# Designing a minibinder for a Chloracidobacterium response regulatory domain

The target is a response regulatory domain-containing protein from Chloracidobacterium.

Target sequence: MKRVLVADDDIGIRAVIKSTLGREFEVVTVENGKLALEALQRDPQIACLLLDLDMPEMDGSETYRRLRQMPALADLPVIILTGNTSVQTEVDALRAGVVTYFRKPFSPGQLLSIVKATTRQRP

Starting binder: QEKKYRTVRFPSSSAFQLFLQFLQENADDLEDLTDYFKDYFEYFREELDDDDDDDDDDDYDYLNDDDYSSLAEALLNGNYRFENGYFTFELPQ

A model of the two together, with the target as the first chain:
């Protein structure tokens, strides 16, 4: 099974994603952006990042900016989870090269489908 | 023959609502539902067990493997309700 990293400070959201995606993926969870970067640097087998923009210590935007500056992670697919619904946030994320974003509350079934499509291109 | 049940209640958090919605849309047999419930609740158990301050005795009924199957059966049969901010399931003993 391919490995997916989830960075979200809400334990309930991590639990939902772990359960709903866990039948098809090895789901690794972290509660903040610092831990997300550390996990990505230690584990080159992570095929996709699900990133919450609303984390308190190192927010998701700063996490995304840092990971794109790391050559080993420059091509890592990123899917954004956000409570922010502004049109400008969507445009900014897509221009920055994220795969897509999901507003919270999100459909876990649709998230699963996107993660499957996103990771199929990485054998 | 009279069957005995026990009641299990869960706060209606945003996450639990999303989880139940997913189950209703994406899982329709007992084995799948059982596995989803197990994975969901065991995640909390694993995350909360890292807390060293765990001195409270017997305040909660712990879910076991038989309970996950009973939750799945209750969901399939509609043996649950939402009341006063909680989802309440009736599990056979």
């Amino acid at each position: 099974m391919k490995r997916v990293l989830v960075a979200d400070d809400d334990i309930g959201i991590r639990a939902v994603i772990k359960s709903t995606l866990g039948r098809e993926f090895e789901v690794v969870t972290v509660e903040n952006g610092k831990l997300a970067l550390e996990a990505l640097q230690r584990d080159p087998q992570i095929a996709c990042l699900l990133l919450d923009l609303d984390m308190p210590e190192m927010d998701g935007s700063e996490t995304y900016r840092r990971l794109r500056q790391m050559p080993a992670l420059a091509d890592l697919p990123v899917i954004i989870l956000t409570g922010n619904t502004s049109v400008q946030t969507e445009v900014d994320a897509l221009r920055a090269g994220v795969v897509t974003y999901f507003r919270k509350p999100f459909s876990p079934g649709q998230l699963l489908s996107i993660v499957k499509a996103t990771t199929r291109q990485r054998p | 023959q009279e069957k005995k049940y026990r009641t299990v209640r869960f706060p209606s958090s945003s996450a639990f609502q999303l989880f139940l919605q997913f189950l209703q849309e994406n899982a329709d047999d007992l084995e799948d539902l059982t596995d989803y419930f197990k994975d969901y609740f065991e995640y909390f158990r694993e995350e909360l067990d890292d807390d060293d301050d765990d001195d409270d005795d017997d305040d909660y009924d712990y879910l076991n493997d038989d309970d996950y199957s009973s939750l799945a059966e209750a969901l399939l049969n509609g043996n649950y309700r939402f009341e006063n901010g909680y989802f309440t399931f009736e599990l056979p003993q």

All structures and binding outcomes here are computer predictions, and none is measured.

## The binder's first two helices

Is binding better after Tyr40Phe, in the binder's helix 2? No, it is predicted to be far worse than for the starting design, which remains the baseline. The ring still meets target Ala15 and Val16, but binder Tyr36 loses its hold on target Ser19, and binder Phe22 leaves target Gly109. Despite new hydrogen bonds from binder Glu25, removing one hydroxyl seems to unsettle the wider fit.

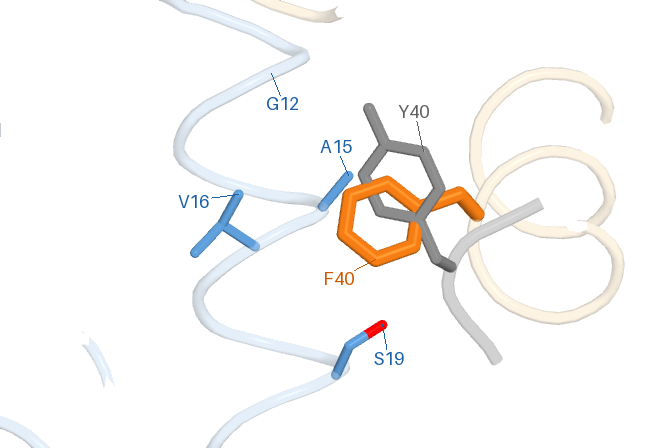
Tyr40Phe near target Ala15, Val16 and Ser19, with the old side chain gray, the new one orange and target residues blue. These views use one predicted model apiece and draw its polar contacts as dashes; the text follows the consensus of the predictions, so the two can differ.

Could Phe22Gln, Tyr36Phe, Phe44Leu and Glu47Arg together weaken the interaction? Yes, the prediction is much weaker binding. Binder position 22 loses target Gly109, position 36 loses Thr20, and position 44 loses Gly12. Swapping an acid for a base at 47 also ends a salt bridge with target Arg14. Any of these may contribute.

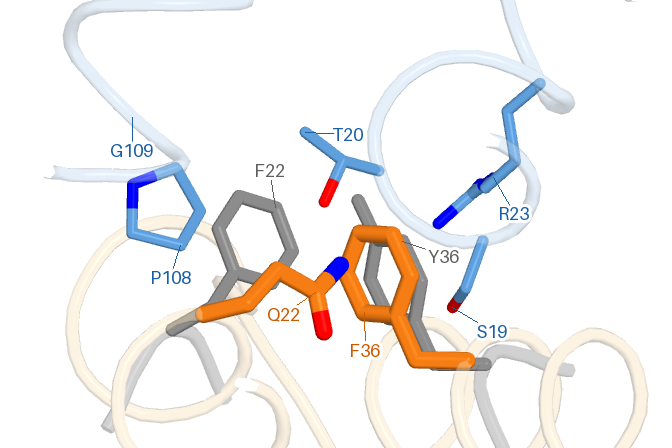
Phe22Gln and Tyr36Phe near target Ser19, Thr20, Arg23 and Pro108.

Is it true that Leu18Gln, Phe22Tyr, Phe44Leu and Glu47Arg would impair recognition? True, modelled recognition suffers. In helix 1, binder Gln18 reaches more of the target, including Ile13 and the Phe106 backbone, but Tyr22 keeps only target Pro108. Binder Arg47 puts a positive charge beside target Arg14, and that repulsion may help outweigh the gains.

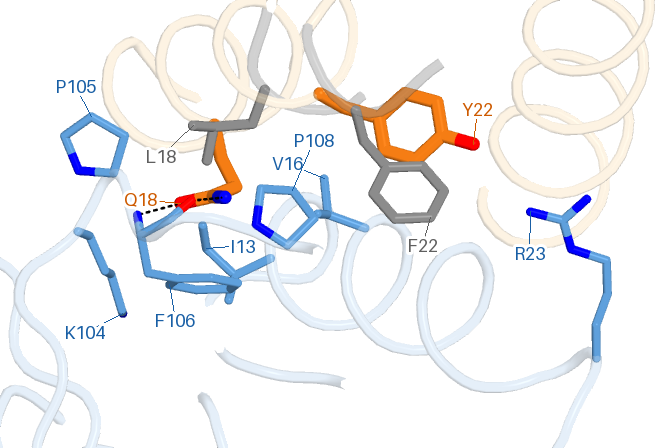
Leu18Gln and Phe22Tyr near target Ile13, Pro105, Phe106 and Pro108.

Is Glu25Leu with Phe44Leu an upgrade? Yes, a predicted upgrade, and both edits enter the baseline. The smaller binder Leu44 keeps target Ile11 and Ala15 while giving up Gly12, and binder Phe19 now touches target Thr20. Position 25 has no lasting target contact before or after. The contacts do not clearly explain the gain or assign it to either edit.

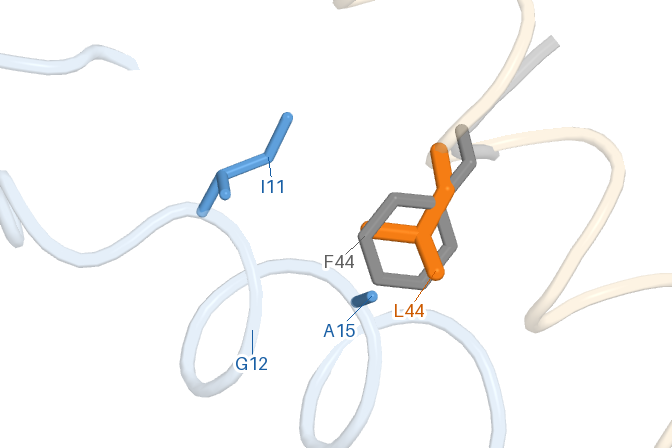
Phe44Leu near target Ile11, Gly12 and Ala15.

## Along the target helix from Ile11 to Thr20

Do Phe22His, Asp35Gly, Glu47Tyr and Leu48Tyr tend to improve or spoil binding? They spoil it badly in the prediction, leaving no reliable bound arrangement. In the baseline, binder Phe22 covers target Thr20, Pro108 and Gly109, while binder Glu47 and Leu48 flank target Ile11. Histidine is more polar, Tyr47 cannot form the salt bridge, and glycine may loosen helix 2, so several causes are plausible.

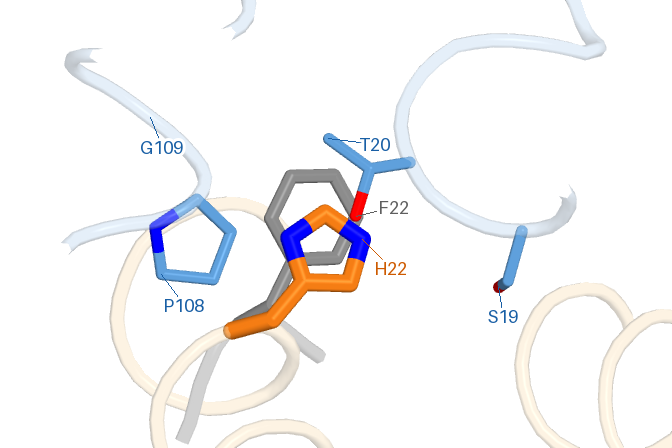
Phe22His near target Thr20, Pro108 and Gly109.

Is binding better after Tyr36Ala and Tyr40Ile? No, it is predicted to be far worse, and the binder's position becomes uncertain. These tyrosines on helix 2 cover target Ala15, Val16, Ser19, Thr20 and Arg23 between them. Smaller side chains probably leave the middle of the interface underfilled.

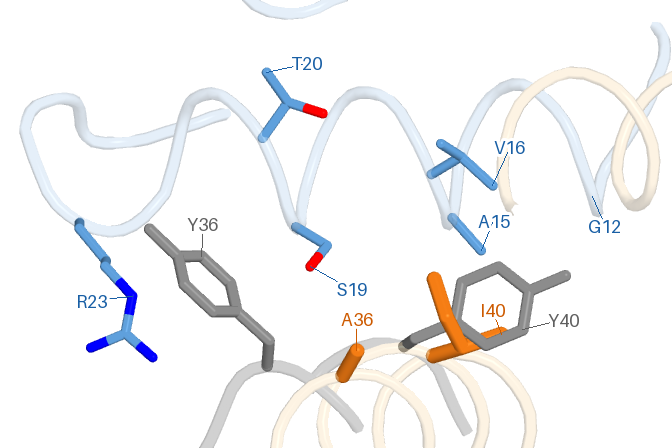
Tyr36Ala and Tyr40Ile near target Ala15, Val16, Ser19 and Thr20.

Could Asp39Phe and Leu48Thr weaken the interaction? Yes, they are expected to weaken it. Binder Phe39 still lies against target Ser19 and Arg23 but cannot keep the aspartate's salt bridge to that arginine. In the loop after helix 2, the shorter, more polar Thr48 only grazes target Ile11. Either loss could matter.

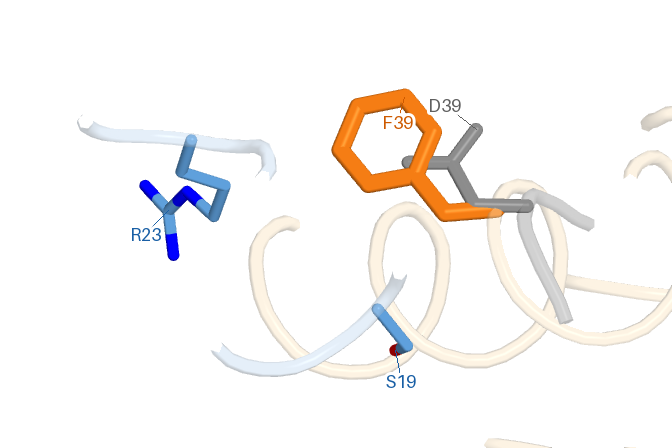
Asp39Phe near target Ser19 and Arg23.

Would Phe19Tyr, Phe22Arg, Asp35Ser and Asp39Glu impair recognition? Yes, severely according to the prediction, which offers no dependable complex. Both binder phenylalanines previously rest against target Thr20. Arginine at 22 would bring charge to the uncharged patch around target Pro108, a plausible cost, though the other edits cannot be cleared.

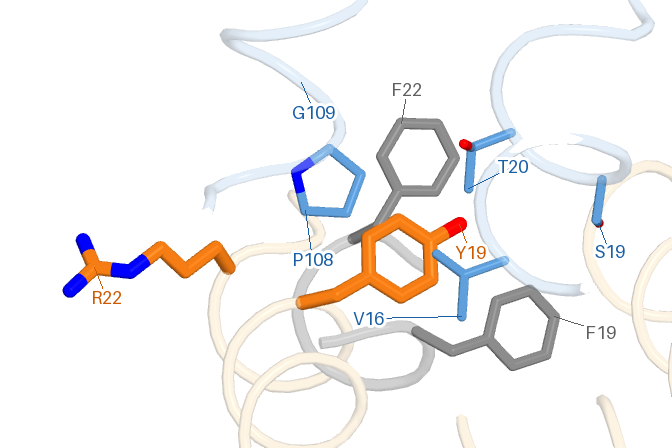
Phe19Tyr and Phe22Arg, overlaid on the earlier design's pose, near target Thr20, Pro108 and Gly109.

## Binder positions 18 and 43

Is Leu18Met an upgrade? Yes, predicted binding improves, and Met18 joins the baseline. From helix 1, the methionine keeps leucine's contacts with target Pro105, Phe106 and Pro108 and adds Ile13. Its longer, flexible, nonpolar chain probably fills this hydrophobic patch more fully.

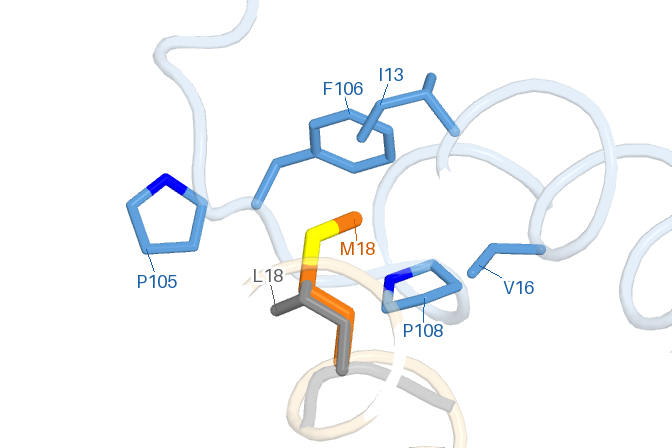
Leu18Met near target Ile13, Pro105, Phe106 and Pro108.

Do Asp32Glu and Tyr43Phe tend to improve or spoil binding? They seem to do neither in the prediction, so the baseline stands. Binder position 32 loses its salt bridge to target Arg23. Binder Phe43 gives up hydrogen bonds to target Arg14 and Thr29, yet its ring stays against both, along with Ala15 and Lys18. The ring appears to matter more than the hydroxyl.

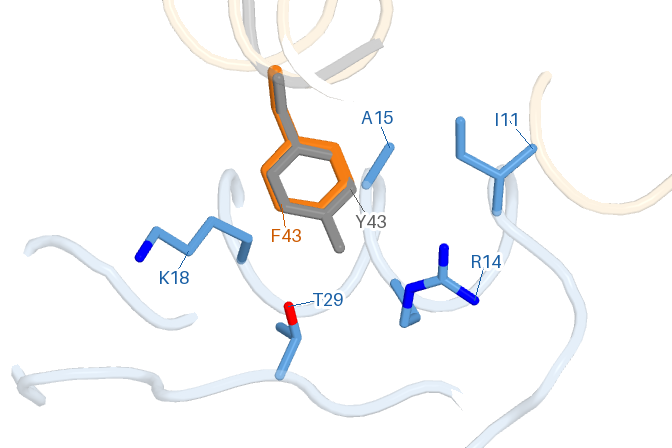
Tyr43Phe near target Arg14, Ala15, Lys18 and Thr29.

Is binding better after Phe19Leu and Tyr43Phe? No, it is predicted to be about the same, and neither edit is kept. Binder Phe19 only brushes the target in this baseline, whereas Leu19 settles against target Val16. Binder Phe43 again retains the ring contacts without the hydrogen bonds. Both changes look tolerable, unless their effects cancel.

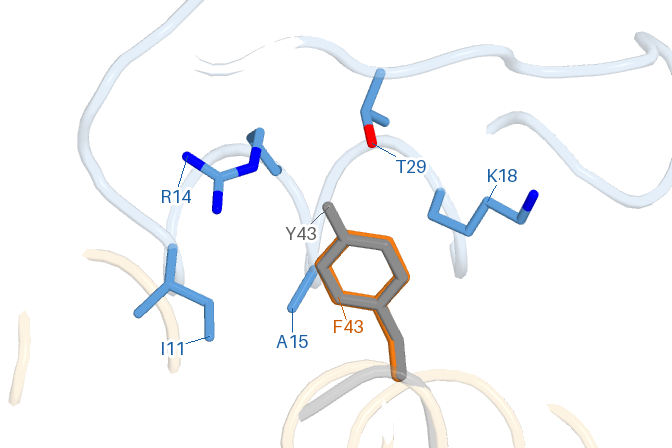
Tyr43Phe beside target Arg14, Lys18 and Thr29.

## The aromatic face of helix 2

Could Tyr40Phe with Glu47Arg weaken the interaction? Yes, computed binding falls sharply. Binder Phe40 still meets target Ala15 and Val16, and Arg47 still meets target Ile11, but the salt bridge to target Arg14 is gone. Tyr40Phe is costly alone in the starting design, so the charge reversal need not be the whole cause.

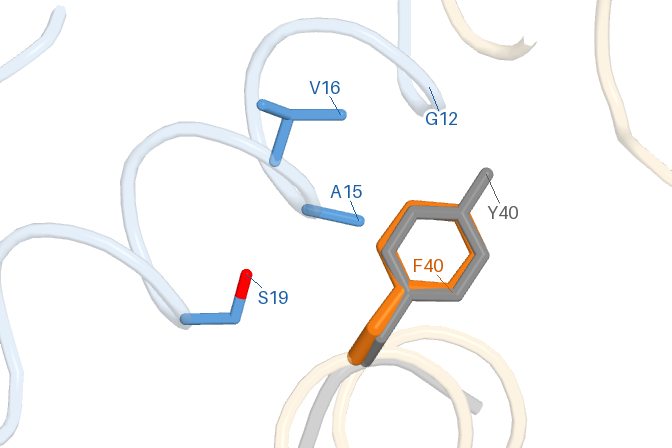
Tyr40Phe near target Gly12, Ala15 and Val16.

Is it true that Phe22His, Asp32Ser, Tyr36Asp and Tyr40Ile would impair recognition? True, modelled recognition is far poorer. Binder Asp36 takes over the salt bridge to target Arg23 that position 32 loses, but abandons target Ser19 and Thr20. Binder His22 holds only target Pro108. A relocated charge pair apparently cannot replace broad aromatic coverage.

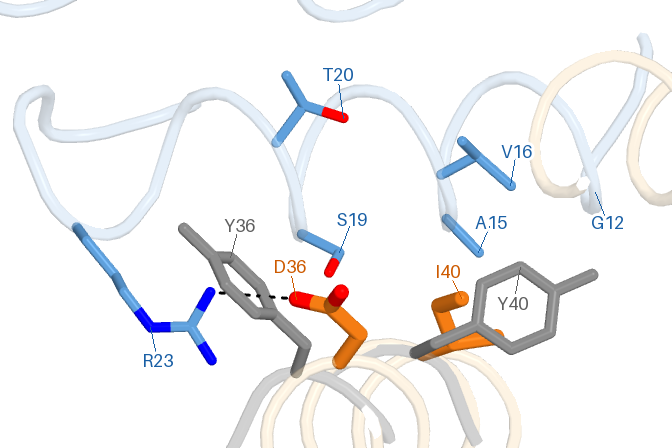
Tyr36Asp and Tyr40Ile near target Ala15, Val16, Ser19 and Arg23.

Is the combination of Met18Leu, Gln24Leu, Thr34Ser and Tyr43Phe an upgrade? No, it is a large predicted downgrade. Binder Leu18 retains only target Pro105, losing Ile13, Phe106 and Pro108. Positions 24 and 34 stay clear of the target, and Phe43 keeps its ring contacts. Undoing Leu18Met is the likeliest contributor, though it may not explain the whole drop.

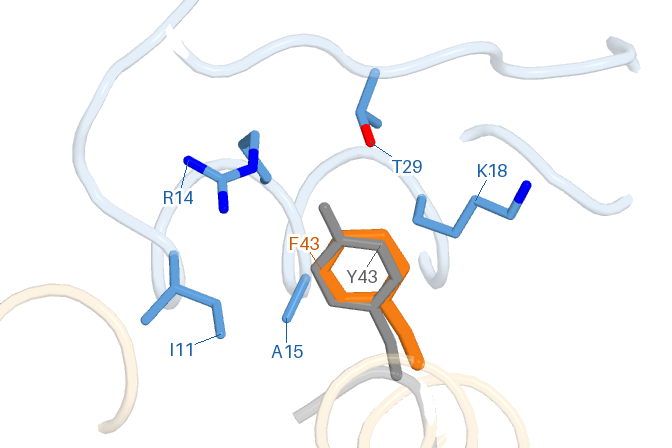
Tyr43Phe near target Arg14, Ala15 and Thr29.

Do Asp32Glu, Tyr36Ile, Asp39Ser and Tyr43Val tend to improve or spoil binding? They are predicted to spoil it greatly, and the binder finds no convincing placement. The rings at binder positions 36 and 43 previously span the target from Arg14 to Arg23. Isoleucine and valine are shorter and less suited to helices, so both coverage and helix stability may suffer.

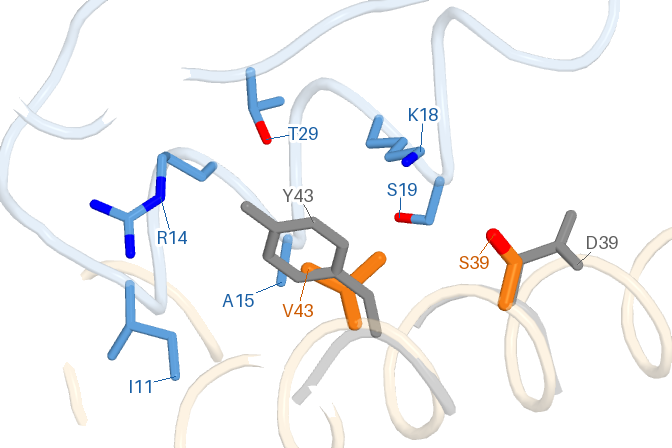
Tyr43Val and Asp39Ser near target Arg14, Lys18, Ser19 and Thr29.

## Around target Lys18, Ser19 and Pro105

Is binding better after Ala15Ser, Asp32Glu, Asp39Val and Tyr43Phe? Yes, it is predicted to be better, and all four edits pass into the baseline. Binder Val39 keeps target Ser19 and adds Lys18, perhaps using the lysine's nonpolar stem. Binder Ser15 stays against target Gly12, Glu32 touches target Arg23 without a salt bridge, and Phe43 holds its place. The edits at 32 and 43 are neutral as a pair earlier, which points toward Ser15 or Val39 without separating them.

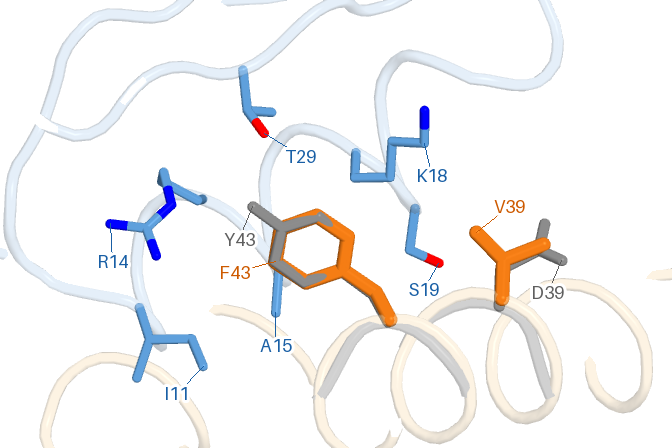
Tyr43Phe and Asp39Val near target Arg14, Lys18, Ser19 and Thr29.

Could Ser14Thr and Tyr60Phe weaken the interaction? That is unlikely, as predicted binding stays similar, and the baseline is unchanged. Threonine's extra methyl firms up a faint contact between binder helix 1 and target Pro105, apparently to little effect. Binder position 60, in a loop, makes no lasting target contact either way.

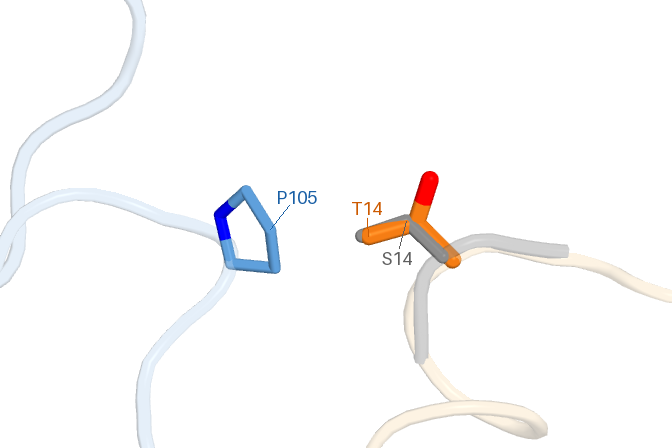
Ser14Thr near target Pro105.

Would Tyr36Phe and Leu44Met impair recognition? Yes, predicted recognition is much worse. Binder Met44 keeps leucine's partners, but Phe36 shifts toward target Val16, losing Thr20, Arg23 and the backbone hydrogen bond with Ser19. Binder Met18 also loses most of its patch. This suggests a shift across the interface, although neither edit is tested alone.

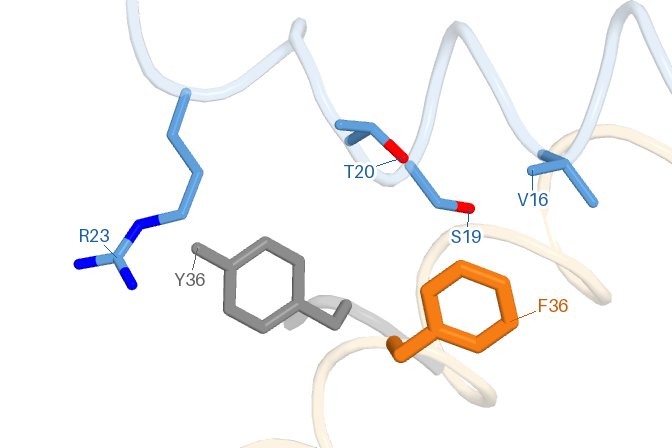
Tyr36Phe near target Val16, Ser19, Thr20 and Arg23.

Is Met18Lys with Val39Tyr an upgrade? No, it is a steep predicted downgrade, with no trustworthy bound structure. Lysine at binder position 18 would carry a charge into the hydrophobic patch around target Ile13 and Phe106. Tyrosine at 39 may be too bulky beside target Lys18 and Ser19. Both explanations are inferred from the baseline's contacts.

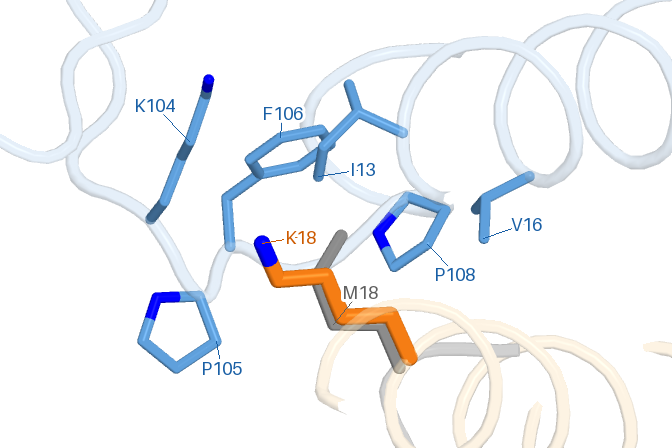
Met18Lys, overlaid on the earlier design's pose, near target Ile13, Pro105, Phe106 and Pro108.

## The whole interface

The best design carries Ala15Ser, Leu18Met, Glu25Leu, Asp32Glu, Asp39Val, Tyr43Phe and Phe44Leu. It is predicted to bind far better than the starting design, with a confidently modelled interface.

Final binder: QEKKYRTVRFPSSSSFQMFLQFLQLNADDLEELTDYFKVYFEFLREELDDDDDDDDDDDYDYLNDDDYSSLAEALLNGNYRFENGYFTFELPQ

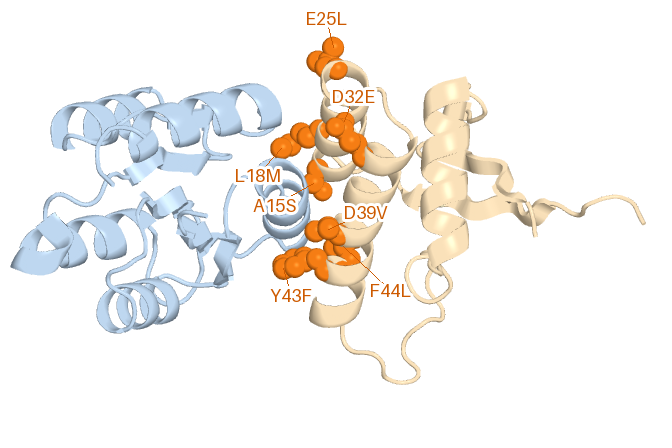
The final complex, with the target pale blue, the binder pale orange and side chains that differ from the start as orange spheres.

So what does this target want from a binder? On helix 1, the predictions favor nonpolar side chains: flexible Met18 against target Ile13, Pro105, Phe106 and Pro108, and Phe22 over target Thr20, Pro108 and Gly109.

On helix 2, they favor a row of rings along the target helix. Binder positions 36 and 40 do best as tyrosine, while 43 accepts tyrosine or phenylalanine. Compact Val39 fits beside target Lys18 and Ser19, and binder Leu44 and Leu48 cover target Ile11. Acids face the target's arginines, with binder Glu47 pairing with Arg14 and Asp35 with Arg23.

The predictions argue against removing the hydroxyl from binder Tyr40. They also disfavor replacing Phe22 or Tyr36, shrinking the ring at 43, placing large rings at 39, and putting positive charge at 18, 22 or 47, although these warnings come from designs with several edits at once.